How does one small binding surface satisfy exposed hydrocarbon and a run of charges at once? This site on YhbY, a bacterial RNA-binding protein involved in ribosome assembly, mixes the two. Its leucines and isoleucine favor shelter from water, while its aspartates, lysines and backbone groups need polar partners if that water is taken away.

The target sequence is: MYLIGKPAKYLRGLGHHLSPMAMIGKEGITDNLVAAVDNVLNAHELVKVKLQDGCPYEKKEAAELLAQKTKSAIAQIIGKTFLLYRENKKLKDDKKISVPKK

The starting binder is a 116-residue nanobody: EVQLVESGGGLVQAGGSLGLSCSASGLIFSFLIMGWYRQAPGKQREFVARIIGGIDTRYADTVKGRFTISRDNAKNTVYLQMNSLKPEDTAVYYCSSLDADGEEYWGQGTLVTVSS

Predicted complex (target, then binder):
């Protein structure tokens, strides 16, 4: 799923200075990568992923596949990076991102 | 490994101001969430403020309008500007963050004493 509107704009703003927390290299989207992204999404609700040299996917293809495997939404695709968002309702309020309502 | 180091605590008169800082190290990427908590003697640690990214801020009701959290991602540093201090703000102030896997890390704390 692609986020649009106010939620997407807000998350792009948060992600602007965020360093990549996961990388897709020559091995592609492995089960280990999916698990690592899942852990980051559980803890932070937002993850920036970078495509490294040798990645076998184009950026849109990589973002869609990883979003599908992690059941997350795509907030941005730019350059060789993309942002994934997944709300974790189990997080305490002081750890949750204040995403504007649709 | 993540290390958080607070500084800036001290003694201040009621109505005064004090700025705290917290330097983070041990991560290659910017911390997404940084927060401040405090613990007065004999009380439980309580939430004060947190910032997510550079713009998503939240404050405890008891400090709204008086305290401001900000950060400098280039320096991996978060700040807490405390204005209009009250004796009730006396506590050890702790900086906190999460690593990529969601483990909480805490600094050693810095003491703020507000005299009446």
């Amino acid at each position: 799923m692609y986020l649009i509107g106010k939620p997407a704009k807000y998350l792009r703003g948060l992600g602007h200075h965020l360093s990549p927390m996961a990388m897709i290299g020559k091995e592609g989207i492995t089960d280990n990568l999916v698990a690592a992204v899942d852990n980051v999404l559980n803890a932070h609700e937002l993850v920036k992923v970078k495509l490294q040299d040798g990645c076998p996917y184009e950026k849109k293809e990589a973002a869609e596949l990883l979003a599908q495997k992690t059941k997350s939404a795509i907030a941005q695709i730019i350059g060789k990076t993309f942002l994934l968002y997944r709300e974790n309702k189990k997080l305490k309020d002081d750890k949750k991102i204040s995403v504007p309502k649709k | 490994e993540v290390q958080l180091v607070e500084s800036g605590g001290g003694l201040v008169q009621a109505g005064g101001s004090l700025g705290l800082s917290c330097s983070a190290s041990g991560l290659i990427f910017s911390f997404l969430i940084m927060g401040w908590y405090r613990q007065a003697p004999g009380k439980q640690r309580e939430f004060v403020a947190r910032i997510i990214g550079g713009i998503d801020t939240r404050y405890a009701d008891t400090v709204k309008g008086r305290f401001t959290i900000s950060r400098d991602n280039a320096k991996n540093t978060v700040y807490l500007q405390m204005n209009s201090l009250k004796p009730e703000d006396t506590a050890v102030y702790y900086c906190s963050s999460l690593d990529a896997d969601g483990e909480e890390y805490w600094g050693q704390g810095t003491l703020v004493t507000v005299s009446s």

Residues are numbered sequentially along each chain, without an antibody numbering scheme, and belong to the binder unless marked as the target's. Every structure and outcome here reflects a computed prediction of the interface, with no laboratory measurement behind it. Each mutant is made from and compared with the current lead, initially the starting nanobody.

Q: R50 in CDR2 rests against target D94 and hydrogen-bonds to target S98 and the backbone of target D94 and K96. Should R50→E bind worse than the current lead?

A: Yes, it is predicted to bind far worse, and it cannot be placed reliably on the target. Glutamate cannot donate arginine's hydrogen bonds, and its charge probably repels target D94.

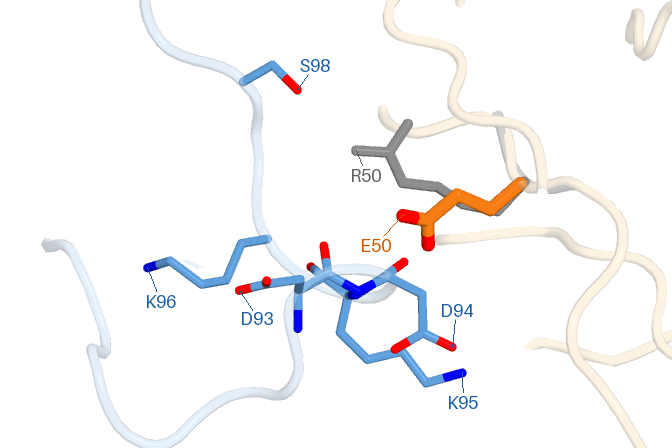
R50→E is overlaid on the earlier pose near target D93 to K96 and S98, with the old side chain gray, the new one orange and target residues blue. In every panel, a dashed line is a polar contact in that particular model; some don't hold up in repeat predictions, and the text doesn't count them.

Q: S30 grazes target H17, L18 and S19, I55 lies against target L14, and E104 forms a salt bridge with target K95. With S30→G, I55→V and E104→D, does binding drop?

A: Yes, predicted binding drops. G30 gains a backbone hydrogen bond to target S19 and D104 keeps the bridge, but V55 only skims target Y10 and L14, and Y37 loses its hydrogen bond to target K95. These losses may outweigh the gain.

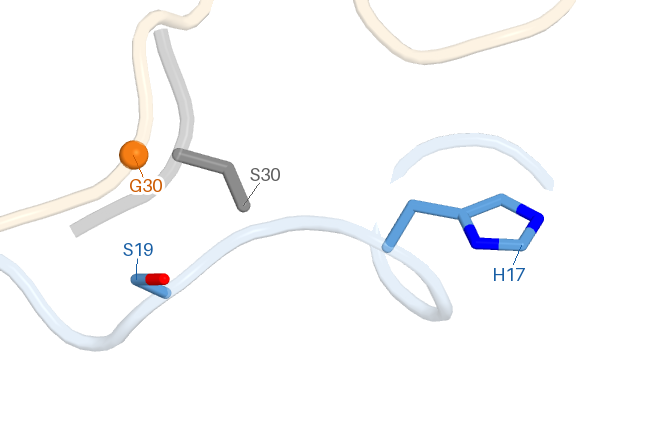
S30→G is shown with target H17 and S19.

Q: D56 in CDR2 sits against target Y10 and S98 and hydrogen-bonds to both. Is D56→Y likely to hurt the interaction?

A: Yes, it is expected to hurt badly, and no dependable pose emerges. A bulky ring probably cannot reproduce the compact carboxylate's hydrogen bonds.

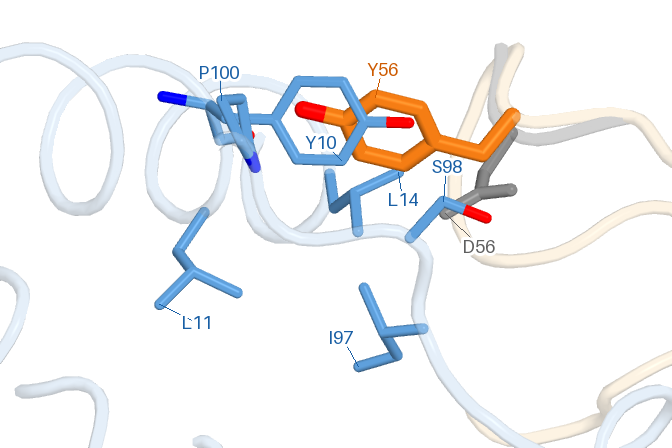
D56→Y is overlaid on the earlier pose near target Y10, L14, I97 and S98.

Q: I33 contacts target K95, L98 contacts target H44 and K95, and G102 brushes target A43. Should I33→F, L98→W and G102→N weaken binding?

A: Yes, the modelled binding is far weaker, with the placement uncertain. Two larger rings may crowd target K95, though no single mutation can be blamed.

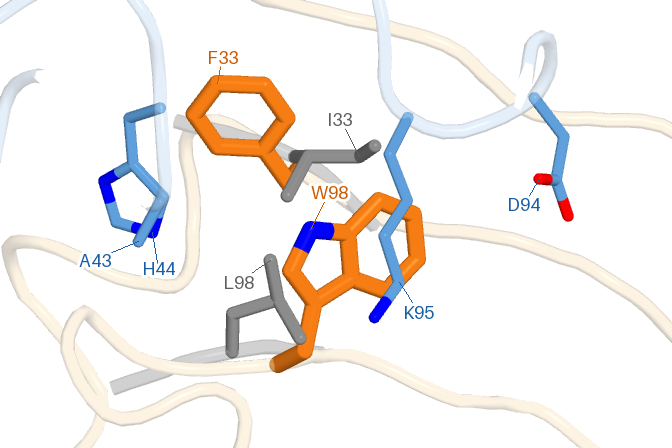
L98→W and I33→F are shown with target A43, H44, D94 and K95.

Q: L98 in CDR3 leans on target H44 and K95. With L98→D alone, does binding drop?

A: No, predicted binding climbs, and this mutant becomes the current lead. D98 forms a salt bridge with target K95, although Y37 loses its hydrogen bond to that lysine. A second carboxylate alongside E104 seems to suit the positive charge better than leucine does.

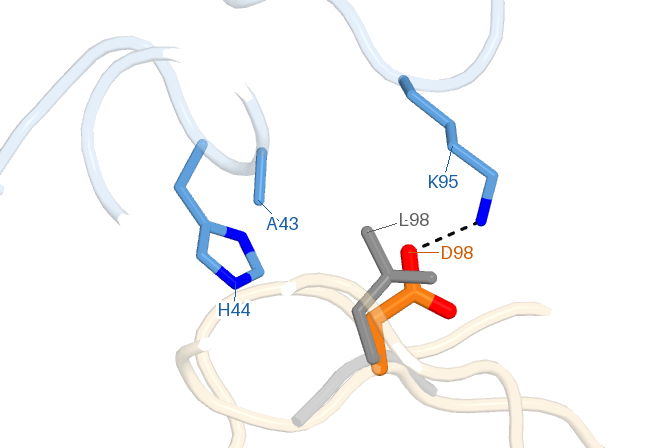
L98→D is shown with target A43, H44 and K95.

Q: S30 now rests on target L18, R50 holds the backbone of target D94 and K96, and G53 just reaches target L14. Are S30→V, R50→A and G53→A likely to hurt?

A: Yes, the predicted loss is large. A53 settles against target L14, but V30 has no lasting contact, A50 hardly reaches target D94, and D56 loses its packing against target S98. Removing arginine's hydrogen bonds is a plausible main cause, though it is not isolated here.

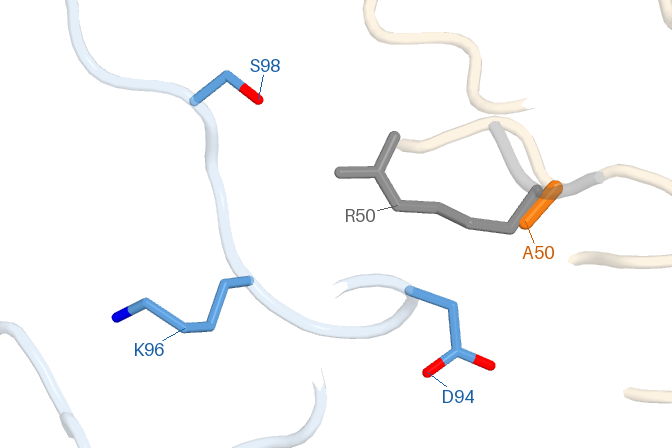
R50→A is shown with target D94, K96 and S98.

Q: R50 bonds to the target backbone, I55 covers target L14, and the backbone of A100 hydrogen-bonds to target H44. Should R50→N, I55→L and A100→Y bind worse?

A: Yes, far worse in the prediction, which offers no trustworthy arrangement. Asparagine may be too short to stand in for arginine, and the other two mutations could add to the cost.

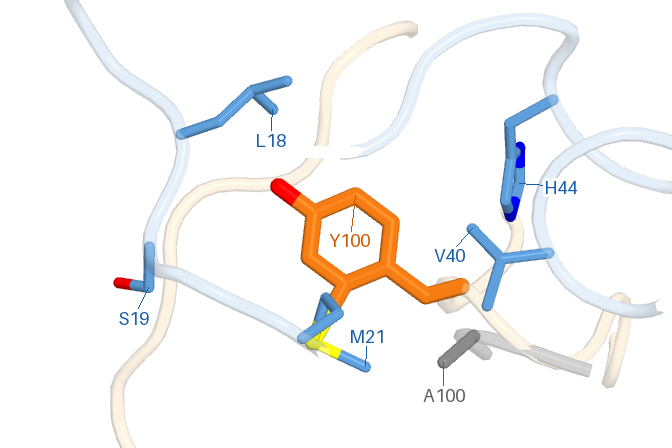
A100→Y is shown with target L18, S19, M21, V40 and H44.

Q: D56 bonds to target Y10 and S98, while D98 and E104 both pair with target K95. With D56→H, D98→Q and E104→Y, does binding drop?

A: Yes, computed binding drops steeply, and the pose is unresolved. Three carboxylates disappear together, which probably undermines both polar contact points.

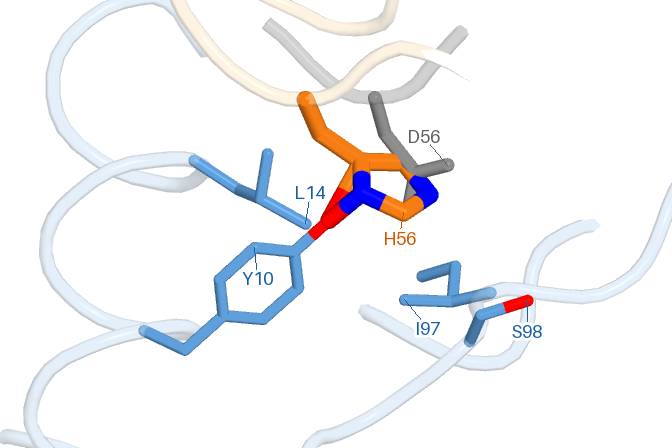
D56→H is shown with target Y10, L14, I97 and S98.

Q: I55 meets target L14, G102 lightly touches target A43 and H44, and E104 bridges to target K95. Are I55→F, G102→R and E104→L likely to do harm?

A: Yes, severe harm is predicted. F55 spreads over target Y10, G13 and L14, and R102 lies against target A43, but the salt bridge from position 104 is gone, as is the A100 backbone bond to target H44. The extra packing apparently cannot repay these polar losses.

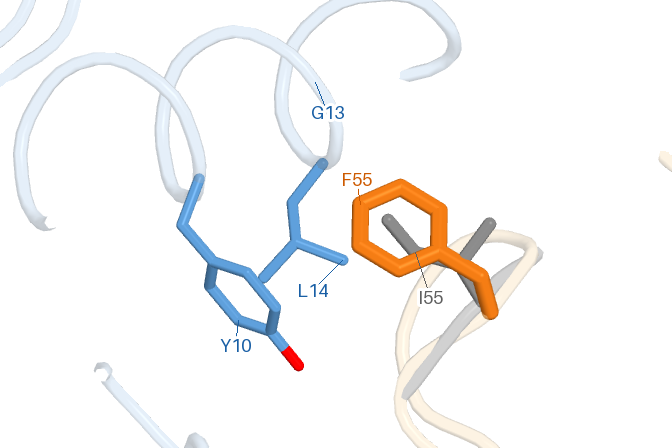
I55→F is shown with target Y10, G13 and L14.

Q: L32 in CDR1 nestles against target L18 and H44. Should L32→V bind worse?

A: No, it is predicted to bind about the same, so the current lead stays. V32 keeps target H44 but gives up target L18, while I33 gains contact with target H44 and I52 with target L14. The changes may simply cancel.

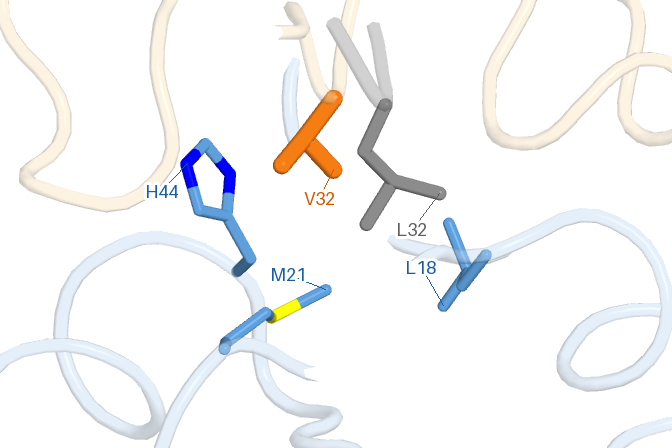
L32→V is shown with target L18, M21 and H44.

Q: F29 has no stable target contact, S30 touches target L18, and L32 touches target L18 and H44. With F29→K, S30→N and L32→V, does binding drop?

A: No, modelled binding rises, and all three mutations enter the current lead. V32 contacts target M21 and H44, N30 skims target S19, P20 and M21, and K29 remains unengaged. New packing also joins I33 to target H44, D56 to target I97 and A100 to target M21. Since L32→V alone changes little, the gain seems to need one or both of its companions, perhaps to reseat CDR1.

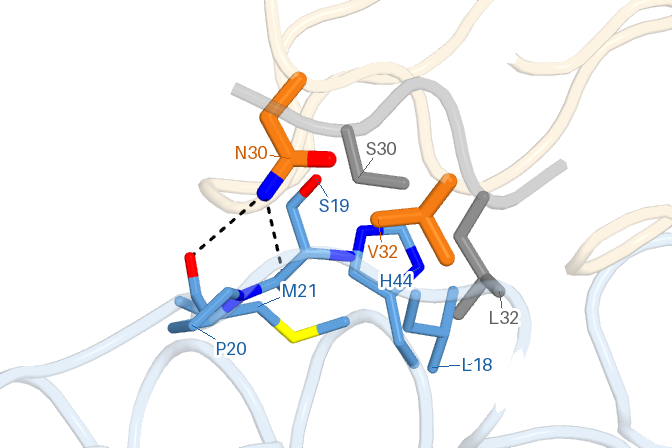
L32→V and S30→N are shown with target L18 to M21 and H44.

Q: R50 bonds to the backbone of target D94 and K96, D56 to target Y10 and S98, and R58 to target S98 and the backbone of target D93. Are R50→H, D56→T and R58→Q likely to hurt?

A: Yes, they are expected to hurt greatly, leaving no convincing binding mode. The replacements are all polar, but probably lack the reach and charge that this CDR2 network uses.

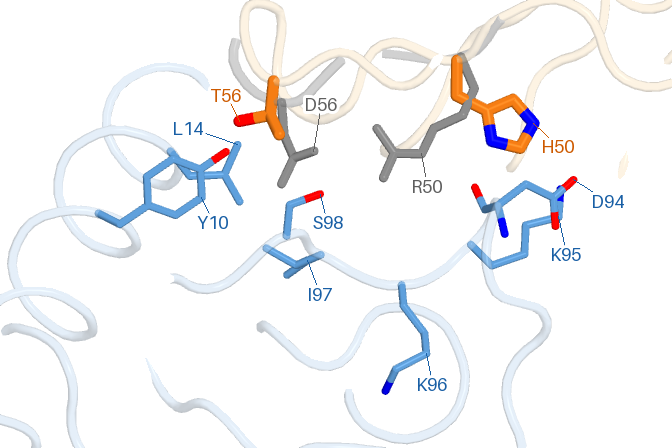
D56→T and R50→H are overlaid on the earlier pose near target Y10, L14 and D94 to S98.

Q: R50 grips the target backbone, I52 lies on target I97, and A100 contacts target M21 and H44. Should R50→L, I52→A and A100→G weaken binding?

A: Yes, predicted binding is much weaker, and the nanobody's position is uncertain. Leucine's side chain cannot hydrogen-bond, and the two smaller residues offer less hydrocarbon, so several losses probably combine.

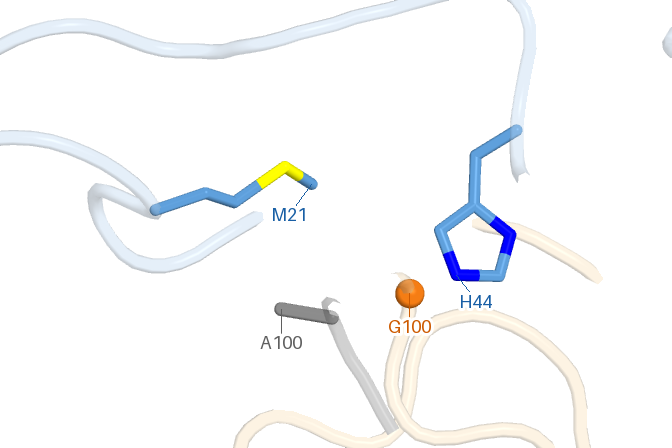
A100→G is overlaid on the earlier pose near target M21 and H44.

Q: N30 brushes target S19 to M21, V32 rests on target M21 and H44, and G102 grazes target A43 and H44. With N30→Q, V32→T and G102→Q, does binding drop?

A: Yes, it falls sharply in the prediction, with no reliable contacts to explain why. One possibility is that threonine's hydroxyl is unwelcome beside the nonpolar target M21.

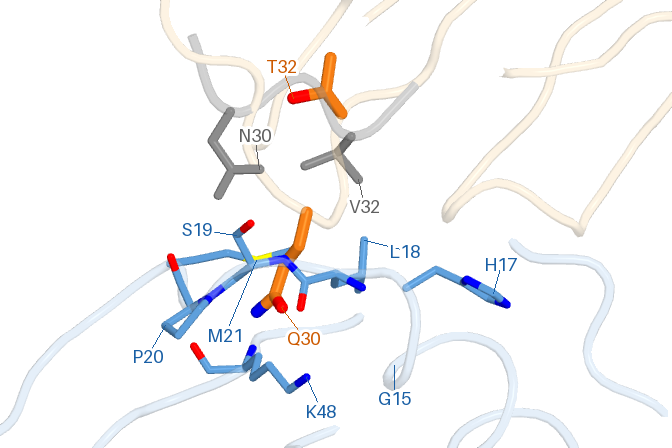
N30→Q and V32→T are overlaid on the earlier pose near target H17 to M21.

Q: R50 bonds to the backbone of target D94 and K96, D98 pairs with target K95, and G102 skims target A43 and H44. Are R50→K, D98→S and G102→H likely to hurt?

A: Yes, the computed penalty is large, and no clear pose results. Lysine keeps the charge but lacks arginine's broad, flat array of donors, and serine cannot form a salt bridge. Either could matter, as could the added histidine.

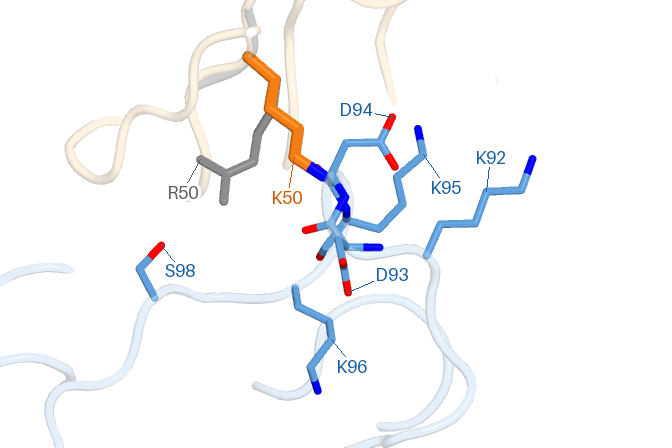
R50→K is overlaid on the earlier pose near target K92 to K96 and S98.

Q: I28 and E103 make no persistent target contact, while A100 touches target M21 and bonds through its backbone to target H44. Should I28→V, A100→V and E103→V bind worse?

A: No, this mutant is predicted to bind better and becomes the current lead. V100 keeps both contacts and also reaches target V40, while V28 and V103 stay unengaged. Fuller coverage of this nonpolar patch is a likely reason, though the other two mutations may contribute indirectly.

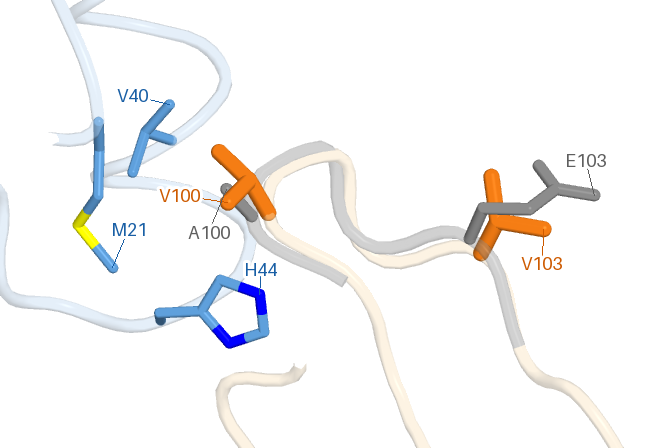
A100→V and E103→V are shown with target M21, V40 and H44.

Q: N30 lightly meets target S19 to M21, V100 contacts target M21, V40 and H44, and E104 pairs with target K95. With N30→A, V100→G and E104→D, does binding drop?

A: Yes, predicted binding drops a long way, and the complex is poorly defined. Glycine removes valine's nonpolar surface and may loosen CDR3, but its effect cannot be separated from the others.

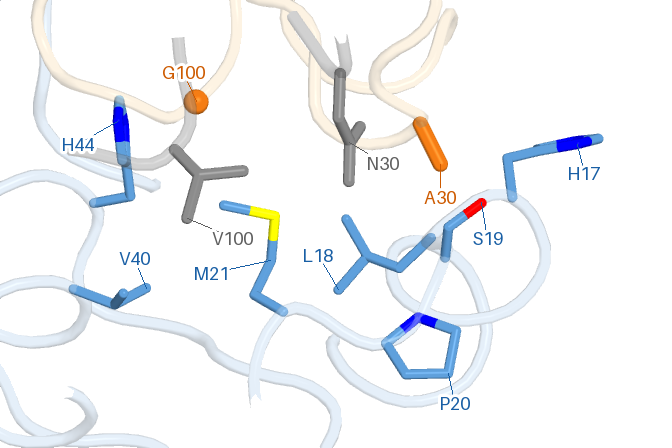
V100→G and N30→A are shown with target H17 to M21, V40 and H44.

The best design overall carries I28→V, F29→K, S30→N, L32→V, L98→D, A100→V and E103→V. It is predicted to bind far better than the starting nanobody, with a confidently modelled interface.

Its sequence is: EVQLVESGGGLVQAGGSLGLSCSASGLVKNFVIMGWYRQAPGKQREFVARIIGGIDTRYADTVKGRFTISRDNAKNTVYLQMNSLKPEDTAVYYCSSDDVDGVEYWGQGTLVTVSS

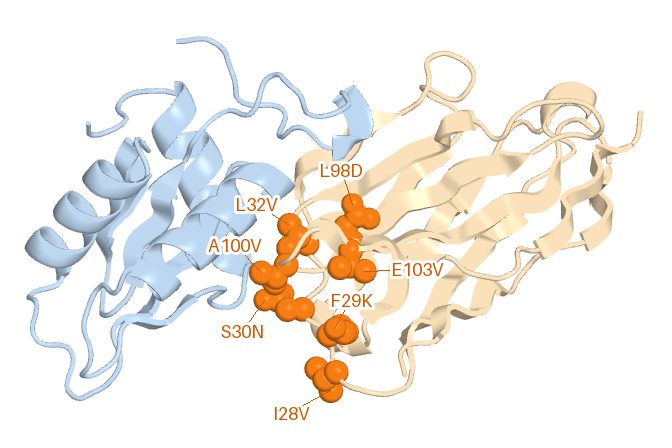
The whole final complex shows the target in pale blue and the binder in pale orange, with side chains that differ from the start as orange spheres.

Against this target, the predictions favor a precise polar core in CDR2: R50 for the backbone of target D94 and K96, D56 for target Y10 and S98, and R58 for target D93 and S98. Single mutations support the importance of R50 and D56, whereas R58 is changed only in combination. Framework Y37 and F47 also meet target D94. In CDR3, the favored partners for target K95 are two acids, D98 and E104, while the backbones of D99 and V100 bond to target H44.

Around these polar contacts, the predictions favor medium-sized, branched nonpolar side chains. I52 and I55 cover target L14, V32 and I33 lie against target H44, and V100 spans target M21 and V40. They argue against replacing R50 or D56 and against removing the acids around target K95. Mutants that introduce large rings at the interface or glycine at position 100 also fare poorly, though mostly with other mutations present, and extra packing appears to be a poor trade for a salt bridge or a well-placed hydrogen bond.